# Designing a minibinder against a DjlA domain protein

Our target was the co-chaperone DjlA N-terminal domain-containing protein from Hyphomicrobiales.

Target sequence: MALGWLRERGEELRKQAGDTLKRFQNQKMLDALTGGCAWLASADGTISGEEKRKMLNFMRVSPEMNVFETKAVLTSFSSIADTFEVDYEFGRIEAVRRIALIKDDAAAANVLVRLVCIIGGSDGTFDADEKKVVREICHLLDLDPAQFDV

Starting minibinder: DDDARRARLASLLARLGRRLMEGLARNPNSSSLDKDQSLFERKFARARARGGLTRETAAKFIRYFKIMRKLYLDEDVADEFSDLFRRLERALSQ

Structure prediction before any mutation:
Amino acid sequence: MALGWLRERGEELRKQAGDTLKRFQNQKMLDALTGGCAWLASADGTISGEEKRKMLNFMRVSPEMNVFETKAVLTSFSSIADTFEVDYEFGRIEAVRRIALIKDDAAAANVLVRLVCIIGGSDGTFDADEKKVVREICHLLDLDPAQFDV
Amino acid sequence: DDDARRARLASLLARLGRRLMEGLARNPNSSSLDKDQSLFERKFARARARGGLTRETAAKFIRYFKIMRKLYLDEDVADEFSDLFRRLERALSQ
């Protein structure tokens, strides 16, 4: 089941998130985004090569990500997705480190969670493991998970 | 034989892990990697206790260390580890 806010208002919220992201087009935000996306793709504790390619494709086709160069997205995502593939716990440590880079900017933190949900929900599904990952990210950023239906 | 290969892989990985983490600790950002070091030490000890280090597990540790070298070491510092990585790869393939 897709998140309720994403299903009902997805196009409007995607536009708002993309417009806000233009103010945060820097390496810290890119690394936090790829960290969150890789963590979400690994939500069940593992990530396969197919799952890495699928998530990378979601990121590449998302108009919101057009503020970043394709090579930069690939490099940033591959480093953490490969870490998760080796071992979930190593990947989680790296993801937490990346997400912390933008913790002190509340607008950046909000955009991060929304974009991870938008990109991660691209196939129309969002299961309990994925919601748990988003709740963990919210807690790291001092955001209320209820805002995101997780 | 497989036992001798496992012992050599374990010895080389323990040495690589120690030297790499020491090299990372001398980096100005080293405090952010303490959790990574603790996790490696715990997982390595557990893998050895399960009857030794398998080829598959050794390959995962080698891959993890290659990622860490690329992410956190300058190229000239990273070159100090080239021989040890080469010896690990050889031991893994034998």

Every structure and binding effect here came from computation, not from measurement.

## Charged side chains in and around the site

The first candidate carried E89D, shortening a glutamate on the binder's fourth helix that had no lasting contact with the target. It was worth a look because it didn't move predicted binding. Asp89 made no lasting contact either, so the target probably had little way of sensing the difference. We kept the starting design.

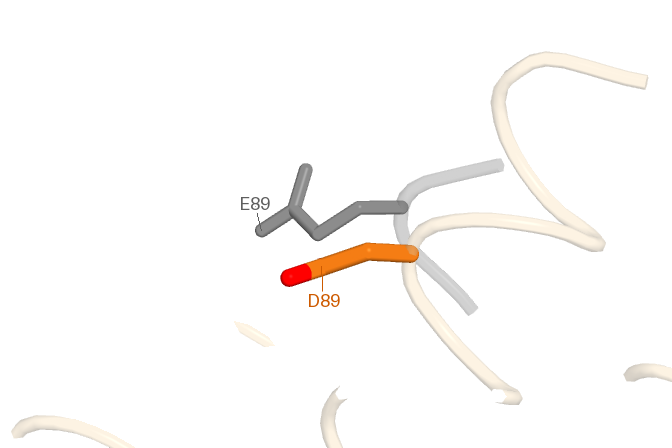
The binder's E89D change, old side chain in gray and new in orange, with no target residue (otherwise blue) near enough to draw. Throughout, dashed lines are the polar contacts of just the one model drawn; some don't hold up in repeat predictions, and the text doesn't count them.

Next came K43I, on the binder's second helix. Lys43 had rested against target Asp87, Glu89 and Phe90, forming salt bridges with both acids. The prediction called binding greatly weakened relative to the starting design. The candidate could not be placed reliably on the target, so we had no new contacts to read. Presumably a short, uncharged isoleucine could not replace a lysine reaching between two negative charges.

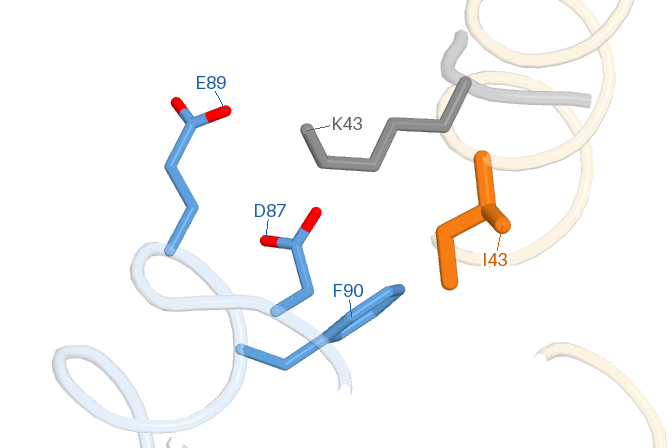
K43I, with the candidate laid onto the earlier design's pose, beside target Asp87, Glu89 and Phe90.

The following candidate combined D36I and R63N. Binder Asp36 had formed a salt bridge with target Arg97. Binder Arg63, on the third helix, had touched target Asp82 and Val86 and bridged to Asp82 and Glu85, while lying near the like charge of target Lys52. The pair was classed as sharply lowering predicted affinity, and was dropped.

Ile36 leaned on target Ile93, Asn63 found no steady partner, and binder Ser32 lost its backbone hydrogen bond to target Arg97. The new contact may have been too little return for so many lost ones, but we could not divide the blame between the changes.

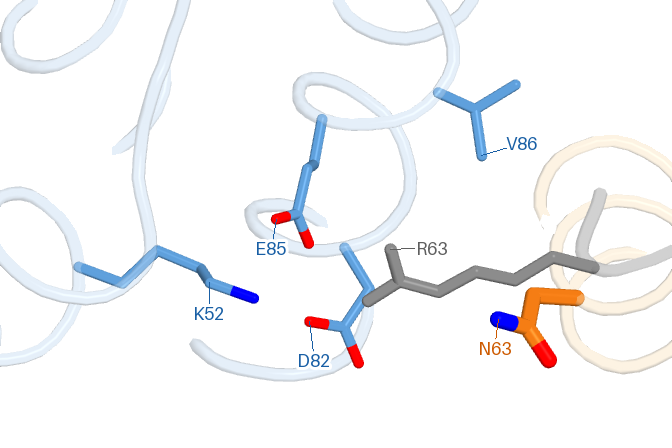
R63N, with target Lys52, Asp82, Glu85 and Val86.

## Around target Phe90 and Ile93

Then we had F40I with L71F. On the binder's second helix, Phe40 had touched target Phe90, and on its third, Leu71 had touched target Ser79. These changes were predicted to leave the binder far less able to bind. No trustworthy pose emerged. Removing a ring beside Phe90 might have cost packing, or adding one beside Ser79 might have caused crowding, but neither was tested alone. The starting design stood.

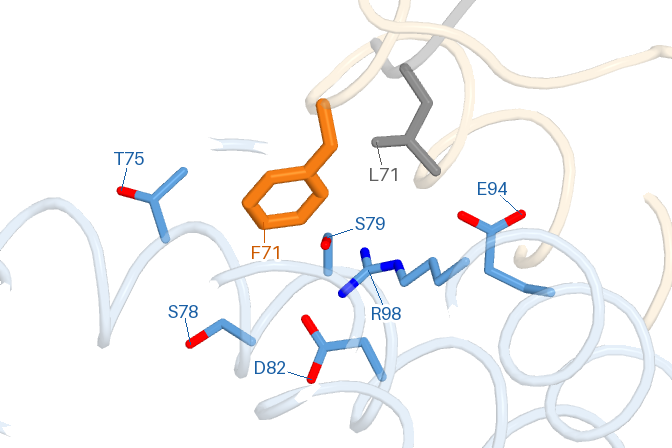
L71F, with target Thr75, Ser78, Ser79, Asp82, Glu94 and Arg98.

The next candidate paired D36L with Y64M. Binder Asp36, remember, had bridged to target Arg97, while Tyr64, on the binder's third helix, had lain against target Phe90. With both changes in place, predicted binding rose, and this became the best design so far.

Leu36 settled against target Phe90 and Ile93, and Met64 against target Asp87 and Phe90. Their neighbors joined in: binder Ile67 reached target Val86 and Phe90, and binder Met68 also reached Phe90. In exchange, the salt bridge at position 36 went, along with Ser32's backbone hydrogen bond, Phe40's contact with target Phe90 and Lys43's packing against target Glu89. A fuller nonpolar enclosure of Phe90 probably outweighed those losses, though the credit belonged to the pair.

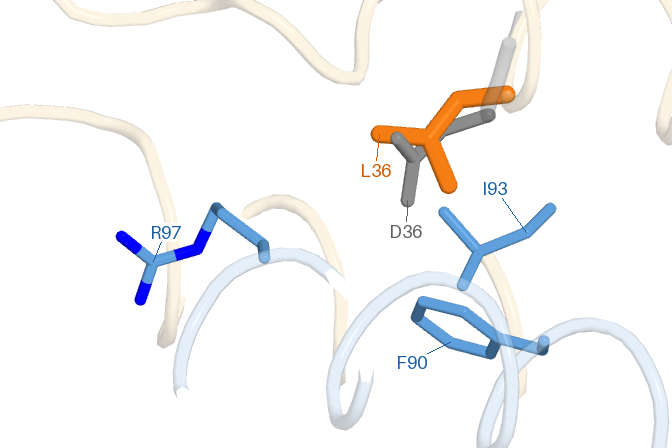
D36L, with target Phe90, Ile93 and Arg97.

On that new background came L36Y and E41D. Binder Leu36 had been touching target Phe90 and Ile93, whereas Glu41, on the same helix, had no regular target contact. Computed affinity was flagged as down from the best design so far. Tyr36 kept both of leucine's partners and Asp41 gained none, but binder Met64, Ile67 and Tyr72 lost touch with target Asp87, Val86 and Phe90, respectively. That suggested changes on the second helix had disturbed the seating of the third.

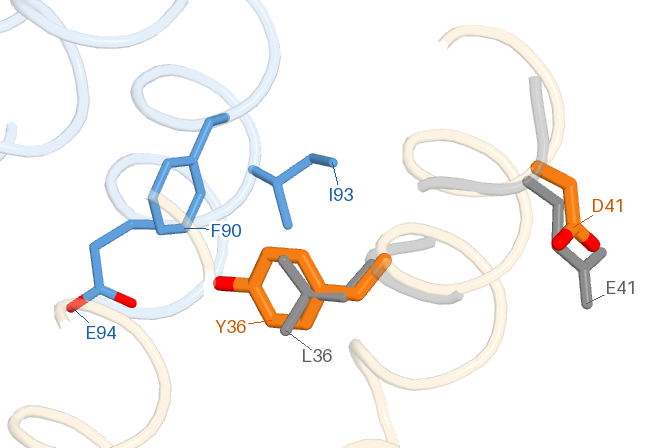
L36Y and E41D, with target Phe90, Ile93 and Glu94.

What about L36Y alone, replacing that same leucine against target Phe90 and Ile93? This was instructive because it also impaired predicted binding, so E41D was not needed for a decline. Tyr36 kept those contacts and added a hydrogen bond to target Glu94. Binder Met64 traded target Asp87 for Val86, and binder Tyr72 again lost Phe90. The larger ring likely unsettled the surrounding packing by more than a hydrogen bond could repay. Leu36 stayed.

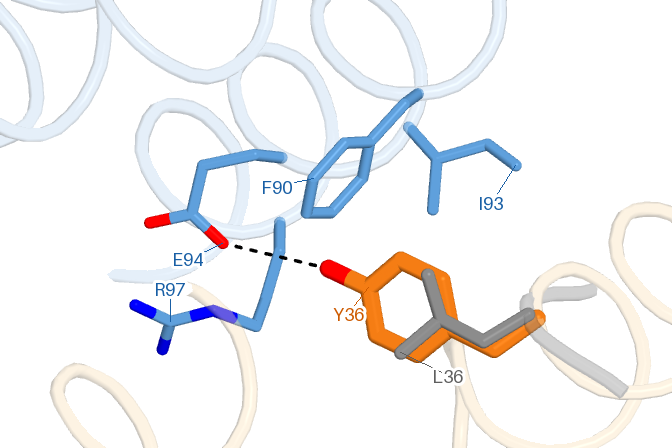
L36Y, with target Phe90, Ile93, Glu94 and Arg97.

Next door, K35Y replaced a binder lysine that had rested on target Ile93. The computed verdict was binding essentially unchanged from the best design so far. Tyr35 rested on Ile93 too, so apparently either a ring or lysine's carbon chain could supply that contact. We kept the lysine.

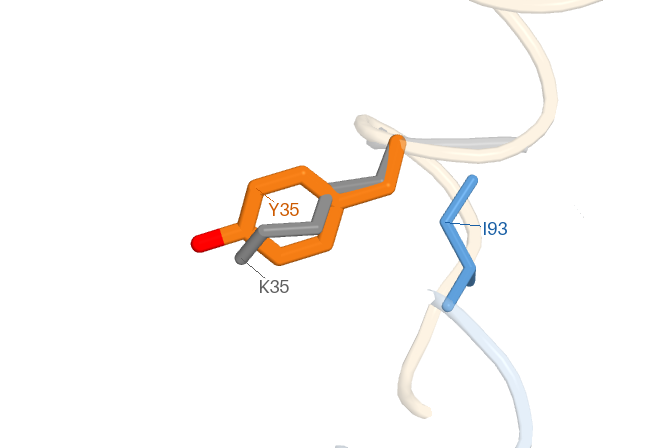
K35Y, with target Ile93.

## The binder's helices, toward and away from the target

R63K took us back to the binder's third helix, where Arg63 by now touched only target Val86. This candidate was rated as preserving predicted affinity. Lys63 held the same contact, plausibly because it offered a similarly long, positively charged side chain. With no advantage, it was not carried forward.

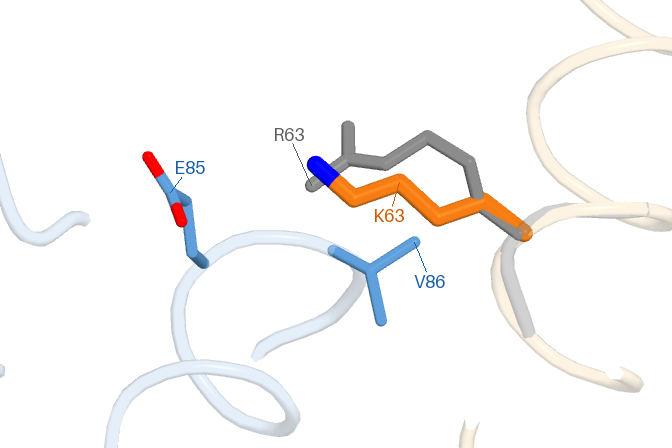
R63K, with target Glu85 and Val86.

Another candidate joined D2S, on the binder's first helix, with R86A, on its fourth. Neither Asp2 nor Arg86 had engaged the target consistently. The resulting binder was expected to be about as able to bind as before. Ser2 and Ala86 also stayed out of the interface, which probably explained why removing two charges mattered so little. Neither change was kept.

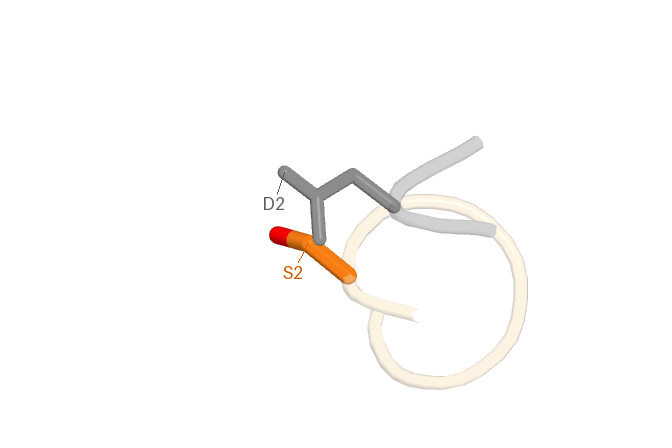
D2S, with no target residue close enough to be shown.

Then L36W put tryptophan where the binder's leucine had met target Phe90 and Ile93. With it in place, modelled binding fell. Trp36 touched both residues and reached target Glu94 as well, so a shortage of partners did not explain the result. As with tyrosine, a bulky, rigid ring seemed to suit this space less well than leucine, which we retained.

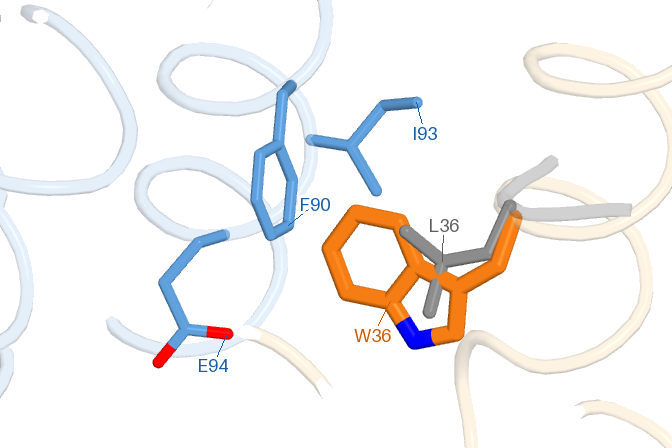
L36W, with target Phe90, Ile93 and Glu94.

L39M and Y72M changed the second and third helices together. Binder Leu39 had nestled against target Glu89, Phe90 and Ile93. Binder Tyr72 had touched target Phe90 and Glu94, hydrogen bonding to the latter. The prediction flagged a steep drop in affinity, and the pair was set aside.

There was no dependable bound arrangement to inspect. Methionine lacked tyrosine's hydroxyl and was more flexible than either original residue, so a lost hydrogen bond or looser packing could have contributed. We could not tell which change mattered more.

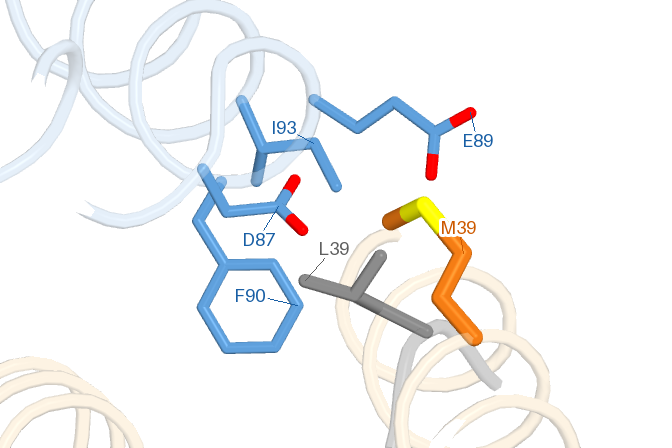
L39M, with target Asp87, Glu89, Phe90 and Ile93.

## The rim near target Arg97

P28L lay in the binder loop leading into the second helix, where Pro28 had made no sustained contact with the target. It deserved attention because it improved predicted binding, and it joined D36L and Y64M in the best design so far. Leu28 only grazed target Arg97, hardly enough to explain the gain. Perhaps lifting proline's backbone constraint let the loop settle more comfortably.

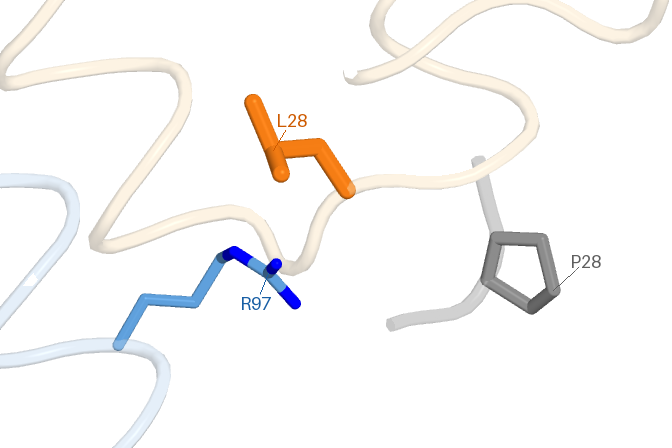
P28L, with the old binder laid onto the new pose, beside target Arg97.

From there, S32Q lengthened a serine on the binder's second helix that had been lying against target Arg97. The call on predicted binding was about even with the best design so far. Gln32 lay against the same arginine, and its extra reach apparently bought nothing. Ser32 remained.

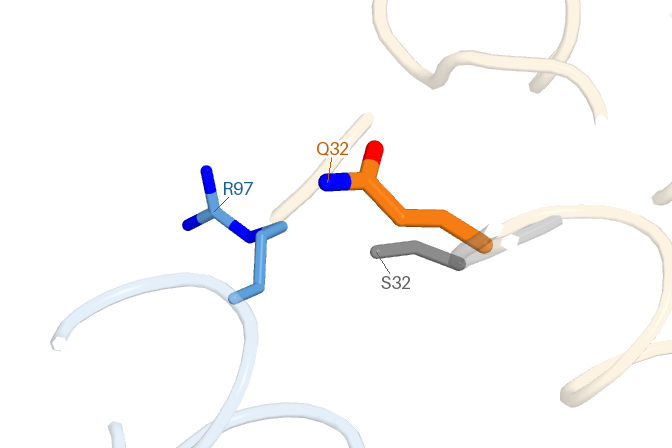
S32Q, with target Arg97.

K35A trimmed the binder lysine that touched target Ile93 down to a methyl group. This candidate was labelled affinity-preserving in the prediction, and the best design so far was left as it was. Ala35 still touched Ile93. Since lysine, tyrosine and alanine had fared alike, neither charge nor size seemed to matter much here.

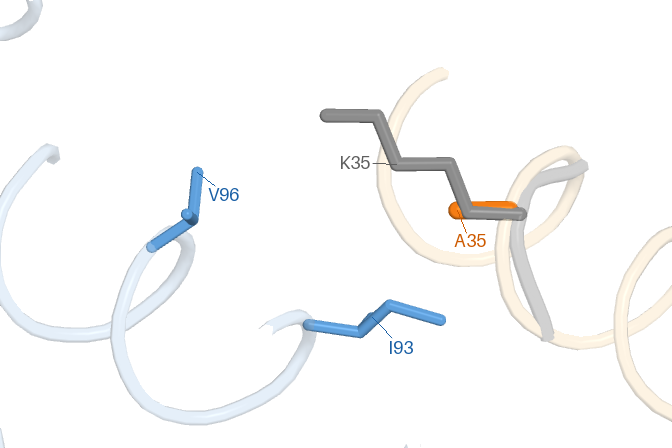
K35A, with target Ile93 and Val96.

## The interface as a whole

The best design overall carried P28L, D36L and Y64M. Its predicted binding was far better than that of the starting design, and its interface was modelled with confidence.

Final sequence: DDDARRARLASLLARLGRRLMEGLARNLNSSSLDKLQSLFERKFARARARGGLTRETAAKFIRMFKIMRKLYLDEDVADEFSDLFRRLERALSQ

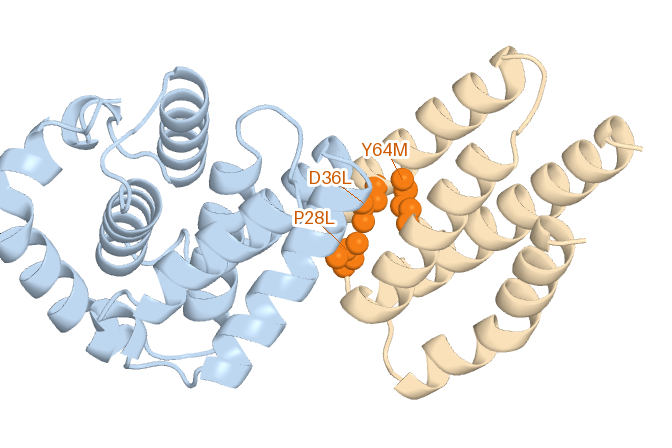
The whole final complex, with the target in pale blue, the binder in pale orange and the side chains that differ from the start as orange spheres.

So what did this target want? The predictions favored a nonpolar cradle around target Phe90, built from binder Leu36, Leu39, Met64, Ile67, Met68 and Tyr72 and extending onto target Val86 and Ile93. Polar contacts bordered it: binder Lys43 bridged to target Asp87, binder Arg42 bridged to target Glu89, and Tyr72 hydrogen bonded to target Glu94.

Along the binder, the predictions favored leucine at 36 together with methionine at 64, a long, positive side chain at 43, and leucine over proline at 28. They tolerated glutamine at 32, tyrosine or alanine at 35, lysine at 63, and the changes at 2, 86 and 89, away from the interface. They argued against tyrosine or tryptophan at 36, isoleucine at 43, and the pairs D36I with R63N, F40I with L71F, and L39M with Y72M.